Researcher: The target is a thiolation domain from Actinomycetes.

Target sequence: MNLQDQKAPDRVAVLTEIWRKVLGKPDLDENSDLFENDGSSLHVLQITGMIHDALGVDVKLRHVFSYTSPRSLSDFLEGELGQGDTGANGTRK

Starting minibinder: PPSPAERAAQLLVYLTELREAEPILKRILEEEKEETDDQEFLESFEREIRKNGAERRRVARELAAVQ

A model of the two together, with the target as the first chain:
């Protein structure tokens, strides 16, 4: 039921909050680049774990390295949900 | 302000996170090398892993200085 109410704005808001919490910066917005805001590989790892917990998706680190703001990652995930990725992901973790 | 003991505890938690992340990140790098030829990504990821190692060493020194 709740999944049908989840839209890109809701996903962007969730990811923005993850960025804020992981980086310890409450003023970040959906366009804030994680590496320009003191992000590190430790933070990327923590972000992927929090995304799994909050959204139920398993995002690879390279995607967070490519889509470094909440909005850009949300746009990527929207494309993934629509296509069903066929092997760009690694094996189970 | 945190006491020396509280500061040491905070640093130890952070140091532990950096230490646990390091082998995970190195394993992921090896996996990514098998999955992509994107050298720009691989070099940036290697650079970030080196930064994690440098931060780990800096935090270890700071922890020693509090004790």
């Amino acid at each position: 039921m709740n999944l049908q109410d989840q839209k890109a704005p809701d996903r962007v808001a969730v990811l923005t909050e993850i960025w804020r919490k992981v980086l310890g910066k409450p003023d970040l917005d959906e366009n804030s680049d994680l590496f320009e805001n003191d992000g590190s590989s430790l933070h990327v790892l923590q972000i992927t774990g929090m995304i799994h917990d909050a959204l139920g998706v398993d995002v690879k680190l390279r995607h967070v390295f490519s889509y470094t703001s909440p909005r850009s990652l949300s746009d990527f995930l929207e494309g993934e949900l629509g296509q069903g990725d066929t092997g760009a992901n690694g094996t189970r973790k | 302000p945190p006491s020396p003991a509280e500061r040491a505890a905070q640093l130890l938690v952070y140091l532990t996170e950096l230490r646990e992340a390091e082998p995970i990140l190195k394993r992921i790098l090896e996996e990514e090398k098998e999955e992509t030829d994107d050298q720009e990504f691989l070099e940036s990821f290697e650079r970030e892993i080196r930064k994690n190692g440098a931060e780990r060493r800096r935090v270890a020194r700071e922890l020693a200085a509090v004790q």

Modeller: All structures and outcomes here are computed predictions about the interface, not measurements.

Researcher: The binder's Glu35 forms salt bridges with target Lys60 and Arg62. What does asparagine in its place do?

Modeller: The modelled interface deteriorates. Asn35 makes no lasting contact, probably because it is shorter and uncharged. The starting design remains the incumbent, the best so far.

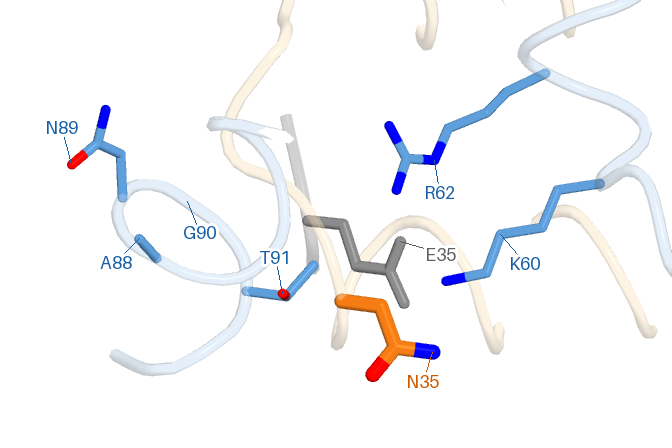
Asparagine (orange) in place of Glu35 (gray), with target residues including Lys60 and Arg62 in blue. Here and below, any dashes link polar atoms that lie close in one sampled model; the text counts only contacts that most of the models share.

Researcher: And leucine in place of Asn52, which grazes target Ser41 and Leu42?

Modeller: That is predicted to be neutral and is not kept. Leucine rests against both residues, but the closer contact apparently adds little.

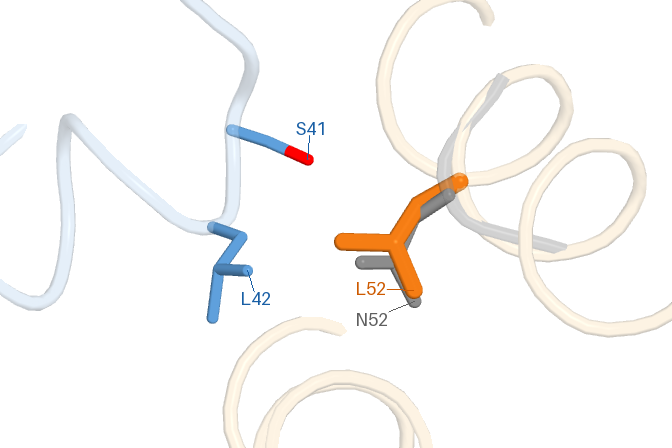
Leucine in place of Asn52, with target Ser41 and Leu42.

Researcher: What about lysine in place of Glu17, which lies against target Leu42?

Modeller: The variant is predicted to bind worse. Lysine only brushes target Leu42 and Gln46, so looser packing or the reversed charge may be responsible.

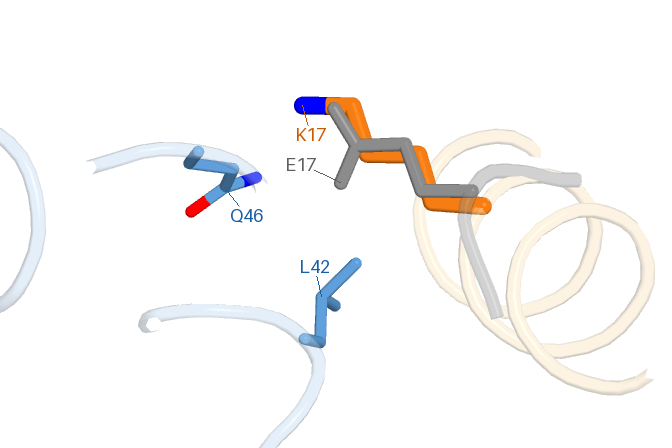
Lysine in place of Glu17, with target Leu42 and Gln46.

Researcher: Binder Glu48 contacts target Phe35 and Phe65 and has a backbone hydrogen bond to target Ser41. How does histidine fare there?

Modeller: The modelled interface improves, and His48 joins the incumbent. The contacts are unchanged, so they offer no explanation, though a ring may suit two phenylalanines better than a carboxylate does.

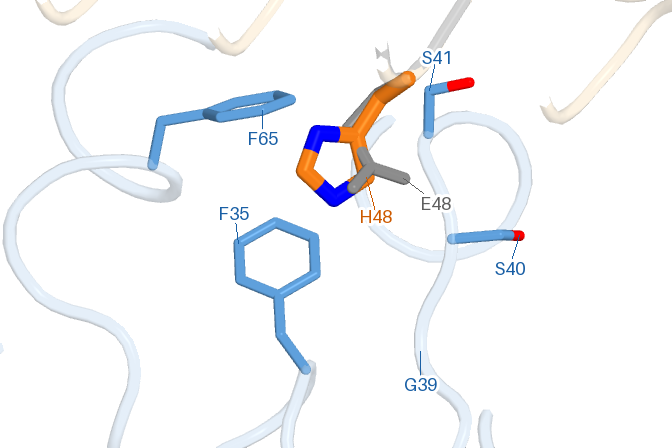
Histidine in place of Glu48, with target Phe35, Ser41 and Phe65.

Researcher: What of tyrosine in place of Phe41, which sits against target Arg62 and Phe65?

Modeller: It is computed to be strongly unfavorable. Tyrosine keeps both partners, and binder His48 gains contacts with target Ser40 and Ser41. However, binder Glu35 loses its salt bridges and Glu32 its packing against target Arg62. The hydroxyl may fit awkwardly among its present neighbours.

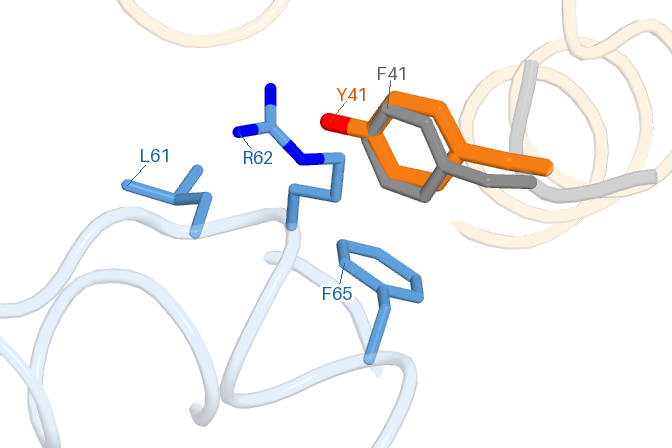
Tyrosine in place of Phe41, with target Leu61, Arg62 and Phe65.

Researcher: And phenylalanine in place of the binder's own Leu42, which has no consistent target contact?

Modeller: This is expected to be a much weaker binder, with no reliable placement on the target. Contacts do not explain it; the ring might disturb the binder's fold.

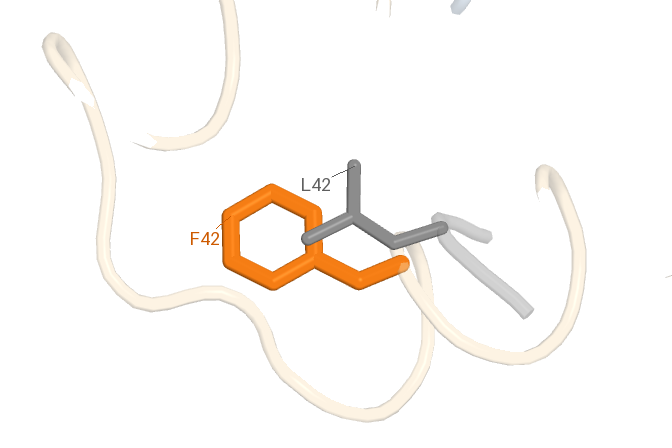
Phenylalanine in place of binder Leu42, with no target residue near enough to draw.

Researcher: Consider glycine in place of Tyr14, lysine in place of Leu25, leucine in place of Ile28 and methionine in place of Glu32. On the target, the first original touches Leu42, the second Ser41 and Leu45, the third Leu61, and the fourth pairs with Arg62.

Modeller: Together they are predicted to be highly deleterious, leaving the binding geometry uncertain. Removing hydrophobic side chains and an acid could both matter, but no single change can be blamed.

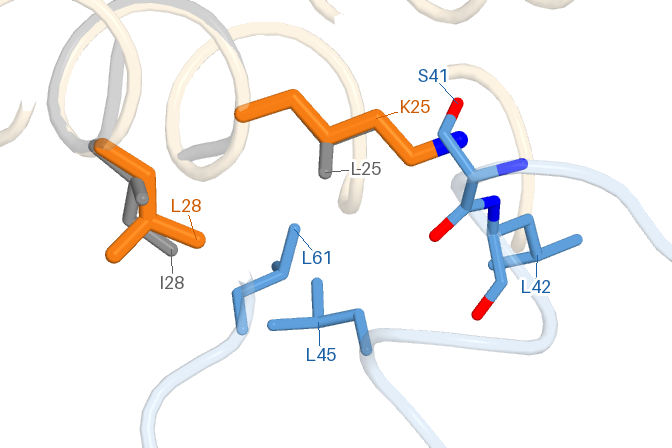
Lysine in place of Leu25 and leucine in place of Ile28, overlaid on the earlier pose with target Ser41, Leu45 and Leu61.

Researcher: What about isoleucine in place of Phe41, the ring against target Arg62 and Phe65?

Modeller: The variant is predicted to bind far worse and cannot be placed confidently. A branched side chain probably cannot reproduce the ring's broad, flat contact.

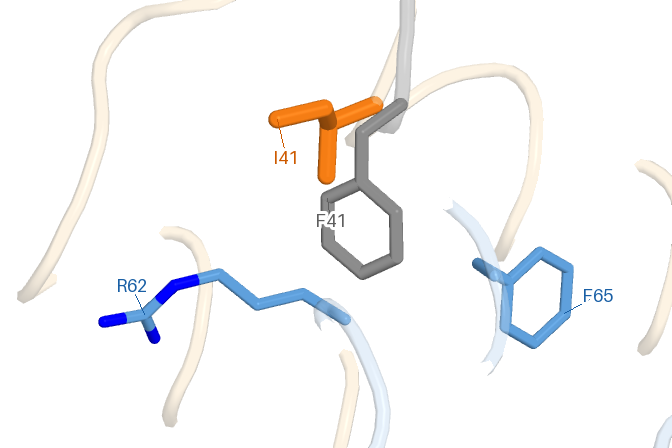
Isoleucine in place of Phe41, overlaid on the earlier pose with target Arg62 and Phe65.

Researcher: And lysine in place of Ile28, which contacts target Leu61?

Modeller: That is computed to be unfavorable. Lysine still reaches Leu61, but its charge likely suits that hydrophobic spot poorly. The incumbent still carries only the His48 change.

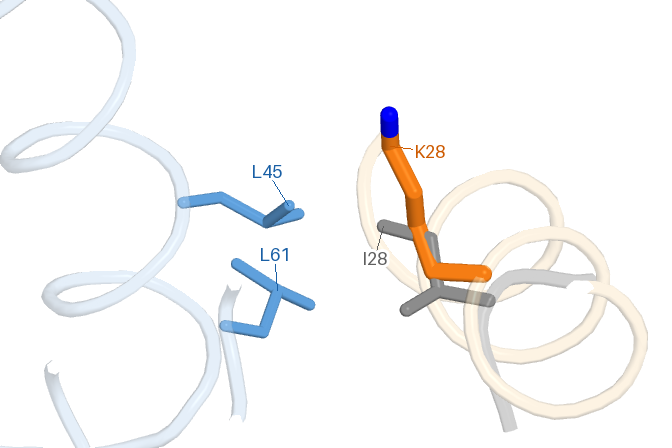
Lysine in place of Ile28, with target Leu45 and Leu61.

Researcher: Take tyrosine in place of Phe41, lysine in place of Ser44, valine in place of Phe45 and leucine in place of Asn52. Beforehand, Phe41 contacts target Arg62 and Phe65, and Phe45 target Leu61 and Phe65. Ser44 skims target Phe65, and Asn52 target Ser41 and Leu42.

Modeller: The combination is predicted to be beneficial, and all four enter the incumbent. Tyr41 adds a hydrogen bond to target Arg62's backbone, Lys44 and Val45 meet target Phe65, and Leu52 covers target Ser41 and Leu42. Binder Leu25 gains target Leu61, while binder Glu35 loses target Lys60. The smaller valine may make room for the tyrosine that fares badly alone, though its role is not isolated.

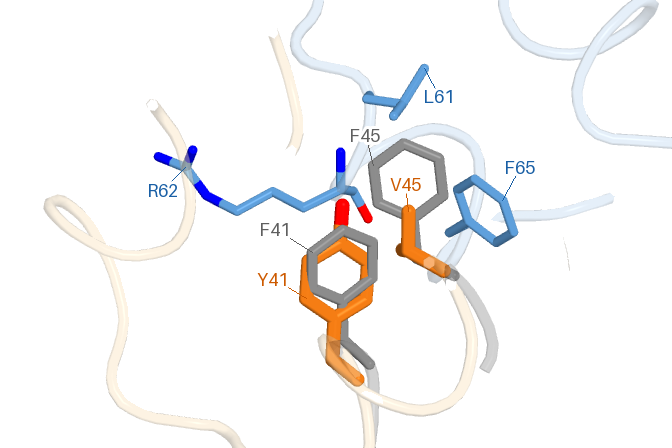
Tyrosine in place of Phe41 and valine in place of Phe45, with target Leu61, Arg62 and Phe65.

Researcher: What about valine in place of Leu29, which makes no regular target contact?

Modeller: The variant is expected to be a stronger binder and becomes the incumbent. Valine merely grazes target Leu61, so the effect is probably an indirect settling of the helices. Binder Glu32 gains a hydrogen bond to target Leu61's backbone, binder Glu35 regains target Lys60, and binder Thr36 meets target Arg62, although binder Leu52 leaves target Ser41.

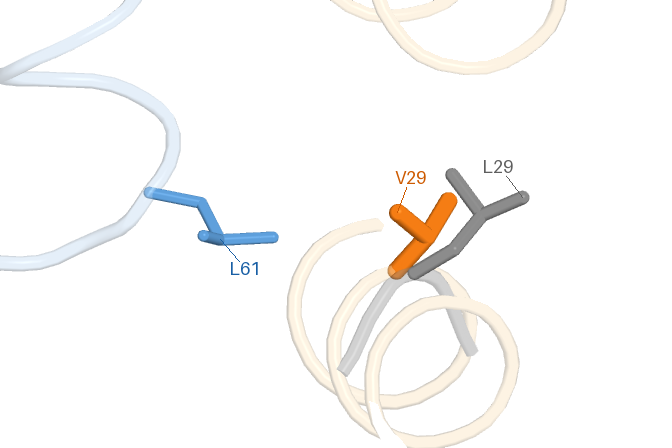
Valine in place of Leu29, with target Leu61.

Researcher: And glutamine in place of Leu52, now resting on target Leu42?

Modeller: The modelled interface holds level, so leucine stays. Glutamine keeps that contact and hydrogen-bonds to target Ser41 and Leu42's backbone, perhaps only repaying the cost of shedding water.

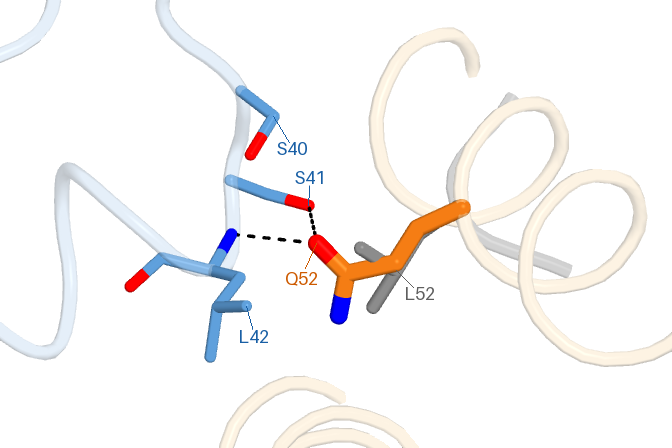
Glutamine in place of Leu52, with target Ser40, Ser41 and Leu42.

Researcher: Suppose there is leucine in place of Ala21, glutamine in place of Glu35, lysine in place of Thr36 and isoleucine in place of Leu52. On the target, the first original brushes Leu42 and Leu45, the second bridges Lys60 and Arg62, the third touches Arg62 from a loop, and the fourth contacts Leu42.

Modeller: That set is computed to be very unfavorable, with no dependable pose. Losing an acid and adding a base near target Arg62 could hurt, as could crowding at binder position 21; the effects cannot be separated.

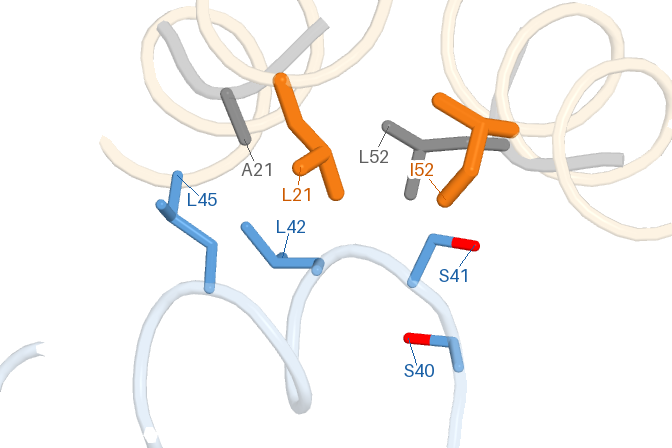
Leucine in place of Ala21 and isoleucine in place of Leu52, with target Ser41, Leu42 and Leu45.

Researcher: What of asparagine in place of Ile49, which scarcely reaches target Ser41?

Modeller: It is predicted to be neutral, and Ile49 stays. A new hydrogen bond to target Ser41 may be offset by two losses: binder His48's bond to that serine and binder Lys44's to target Phe65's backbone.

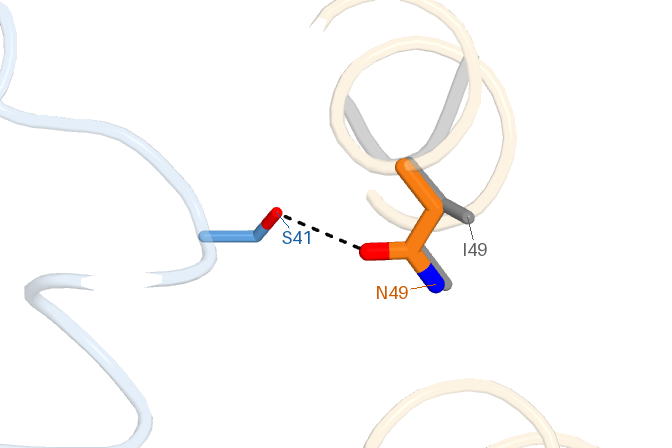
Asparagine in place of Ile49, with target Ser41.

Researcher: Consider phenylalanine in place of both Tyr41 and Val45, glutamate in place of His48 and histidine in place of Leu52. The first three originals touch target Phe65. Tyr41 also engages target Leu61 and Arg62, and His48 target Phe35 and Ser41, while Leu52 contacts target Leu42.

Modeller: The modelled interface deteriorates. Phe41 and Glu48 lack their predecessors' hydrogen bonds, and His52 only skims target Ser41 and Leu42. Phe45 reaches target Leu61, but binder positions 25 and 41 lose it, and binder Lys44 loses its hydrogen bond. The cost may be shared.

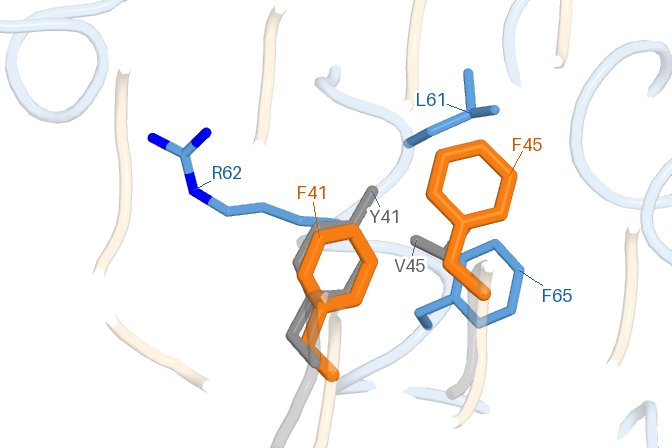
Phenylalanine in place of Tyr41 and Val45, with target Leu61, Arg62 and Phe65.

Researcher: Binder Lys44 lies along target Phe35 and Phe65, hydrogen-bonding to the latter's backbone. What does tryptophan in its place do?

Modeller: It is predicted to be severely deleterious. Tryptophan touches both rings but lacks the hydrogen bond. Its bulk may shift the binder, since target Arg62 loses its salt bridge with binder Glu32 and contact with binder Thr36, and binder Tyr41 leaves target Leu61.

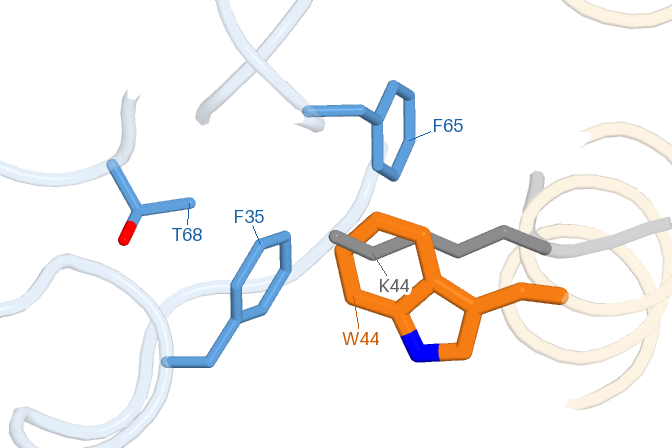
Tryptophan in place of Lys44, with target Phe35, Phe65 and Thr68.

Researcher: And aspartate in place of Glu32, which lies against target Arg62, salt-bridges it and hydrogen-bonds to the target backbone at Leu61 and Arg62?

Modeller: Predicted binding is about the same, so Glu32 stays. Aspartate keeps only the salt bridge, and binder Tyr41 loses its hydrogen bond and its contact with target Leu61. The charge pair may matter most, but why those losses cost so little is unclear.

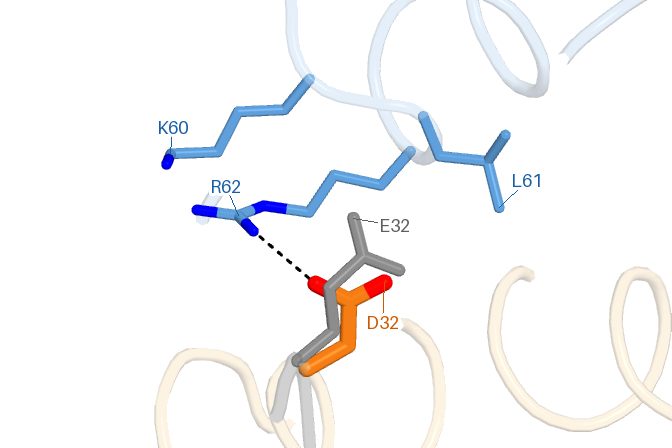
Aspartate in place of Glu32, with target Lys60, Leu61 and Arg62.

Researcher: Binder Tyr41 contacts target Leu61, Arg62 and Phe65 and hydrogen-bonds to Arg62's backbone. What about phenylalanine in its place, alone?

Modeller: That is expected to be a weaker binder. The hydrogen bond and the Leu61 contact disappear, suggesting that the hydroxyl helps in these surroundings, despite its cost in the earlier ones.

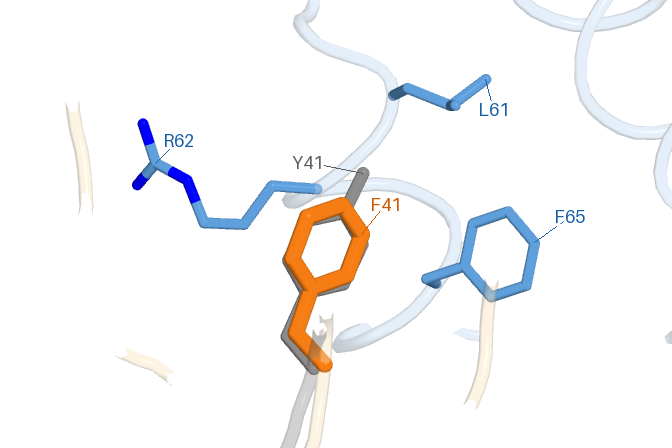
Phenylalanine in place of Tyr41, with target Leu61, Arg62 and Phe65.

Researcher: Which design comes out best overall?

Modeller: The incumbent carrying Val29, Tyr41, Lys44, Val45, His48 and Leu52. Its interface is confidently modelled, and it is predicted to bind far better than the start.

Final sequence: PPSPAERAAQLLVYLTELREAEPILKRIVEEEKEETDDQEYLEKVERHIRKLGAERRRVARELAAVQ

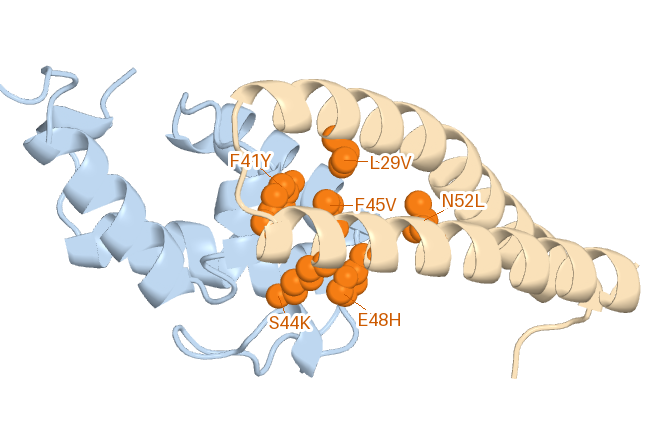
The final complex, with the target pale blue, the binder pale orange and changed side chains as orange spheres.

Researcher: What does this target want from a binder?

Modeller: On the binder's first helix, the predictions favor a hydrophobic face, here Tyr14, Leu18, Ile24, Leu25 and Ile28, against target Leu42, Leu45 and Leu61. They also favor acids at binder positions 32 and 35, facing target Lys60 and Arg62, and valine over leucine at binder position 29.

On the second helix, they favor an aromatic ring at 41 against target Arg62 and Phe65, with tyrosine preferred only alongside the accompanying changes, including Lys44 and Val45. Beside target Phe35 and Phe65, they favor histidine at 48 and slender lysine over tryptophan at 44. Extra hydrogen bonds from 49 or 52 bring no predicted gain.

In the binder, the predictions argue against lysine at 17 or 28, asparagine at 35, isoleucine at 41 and phenylalanine at 42, even though that last position lies outside the contact surface.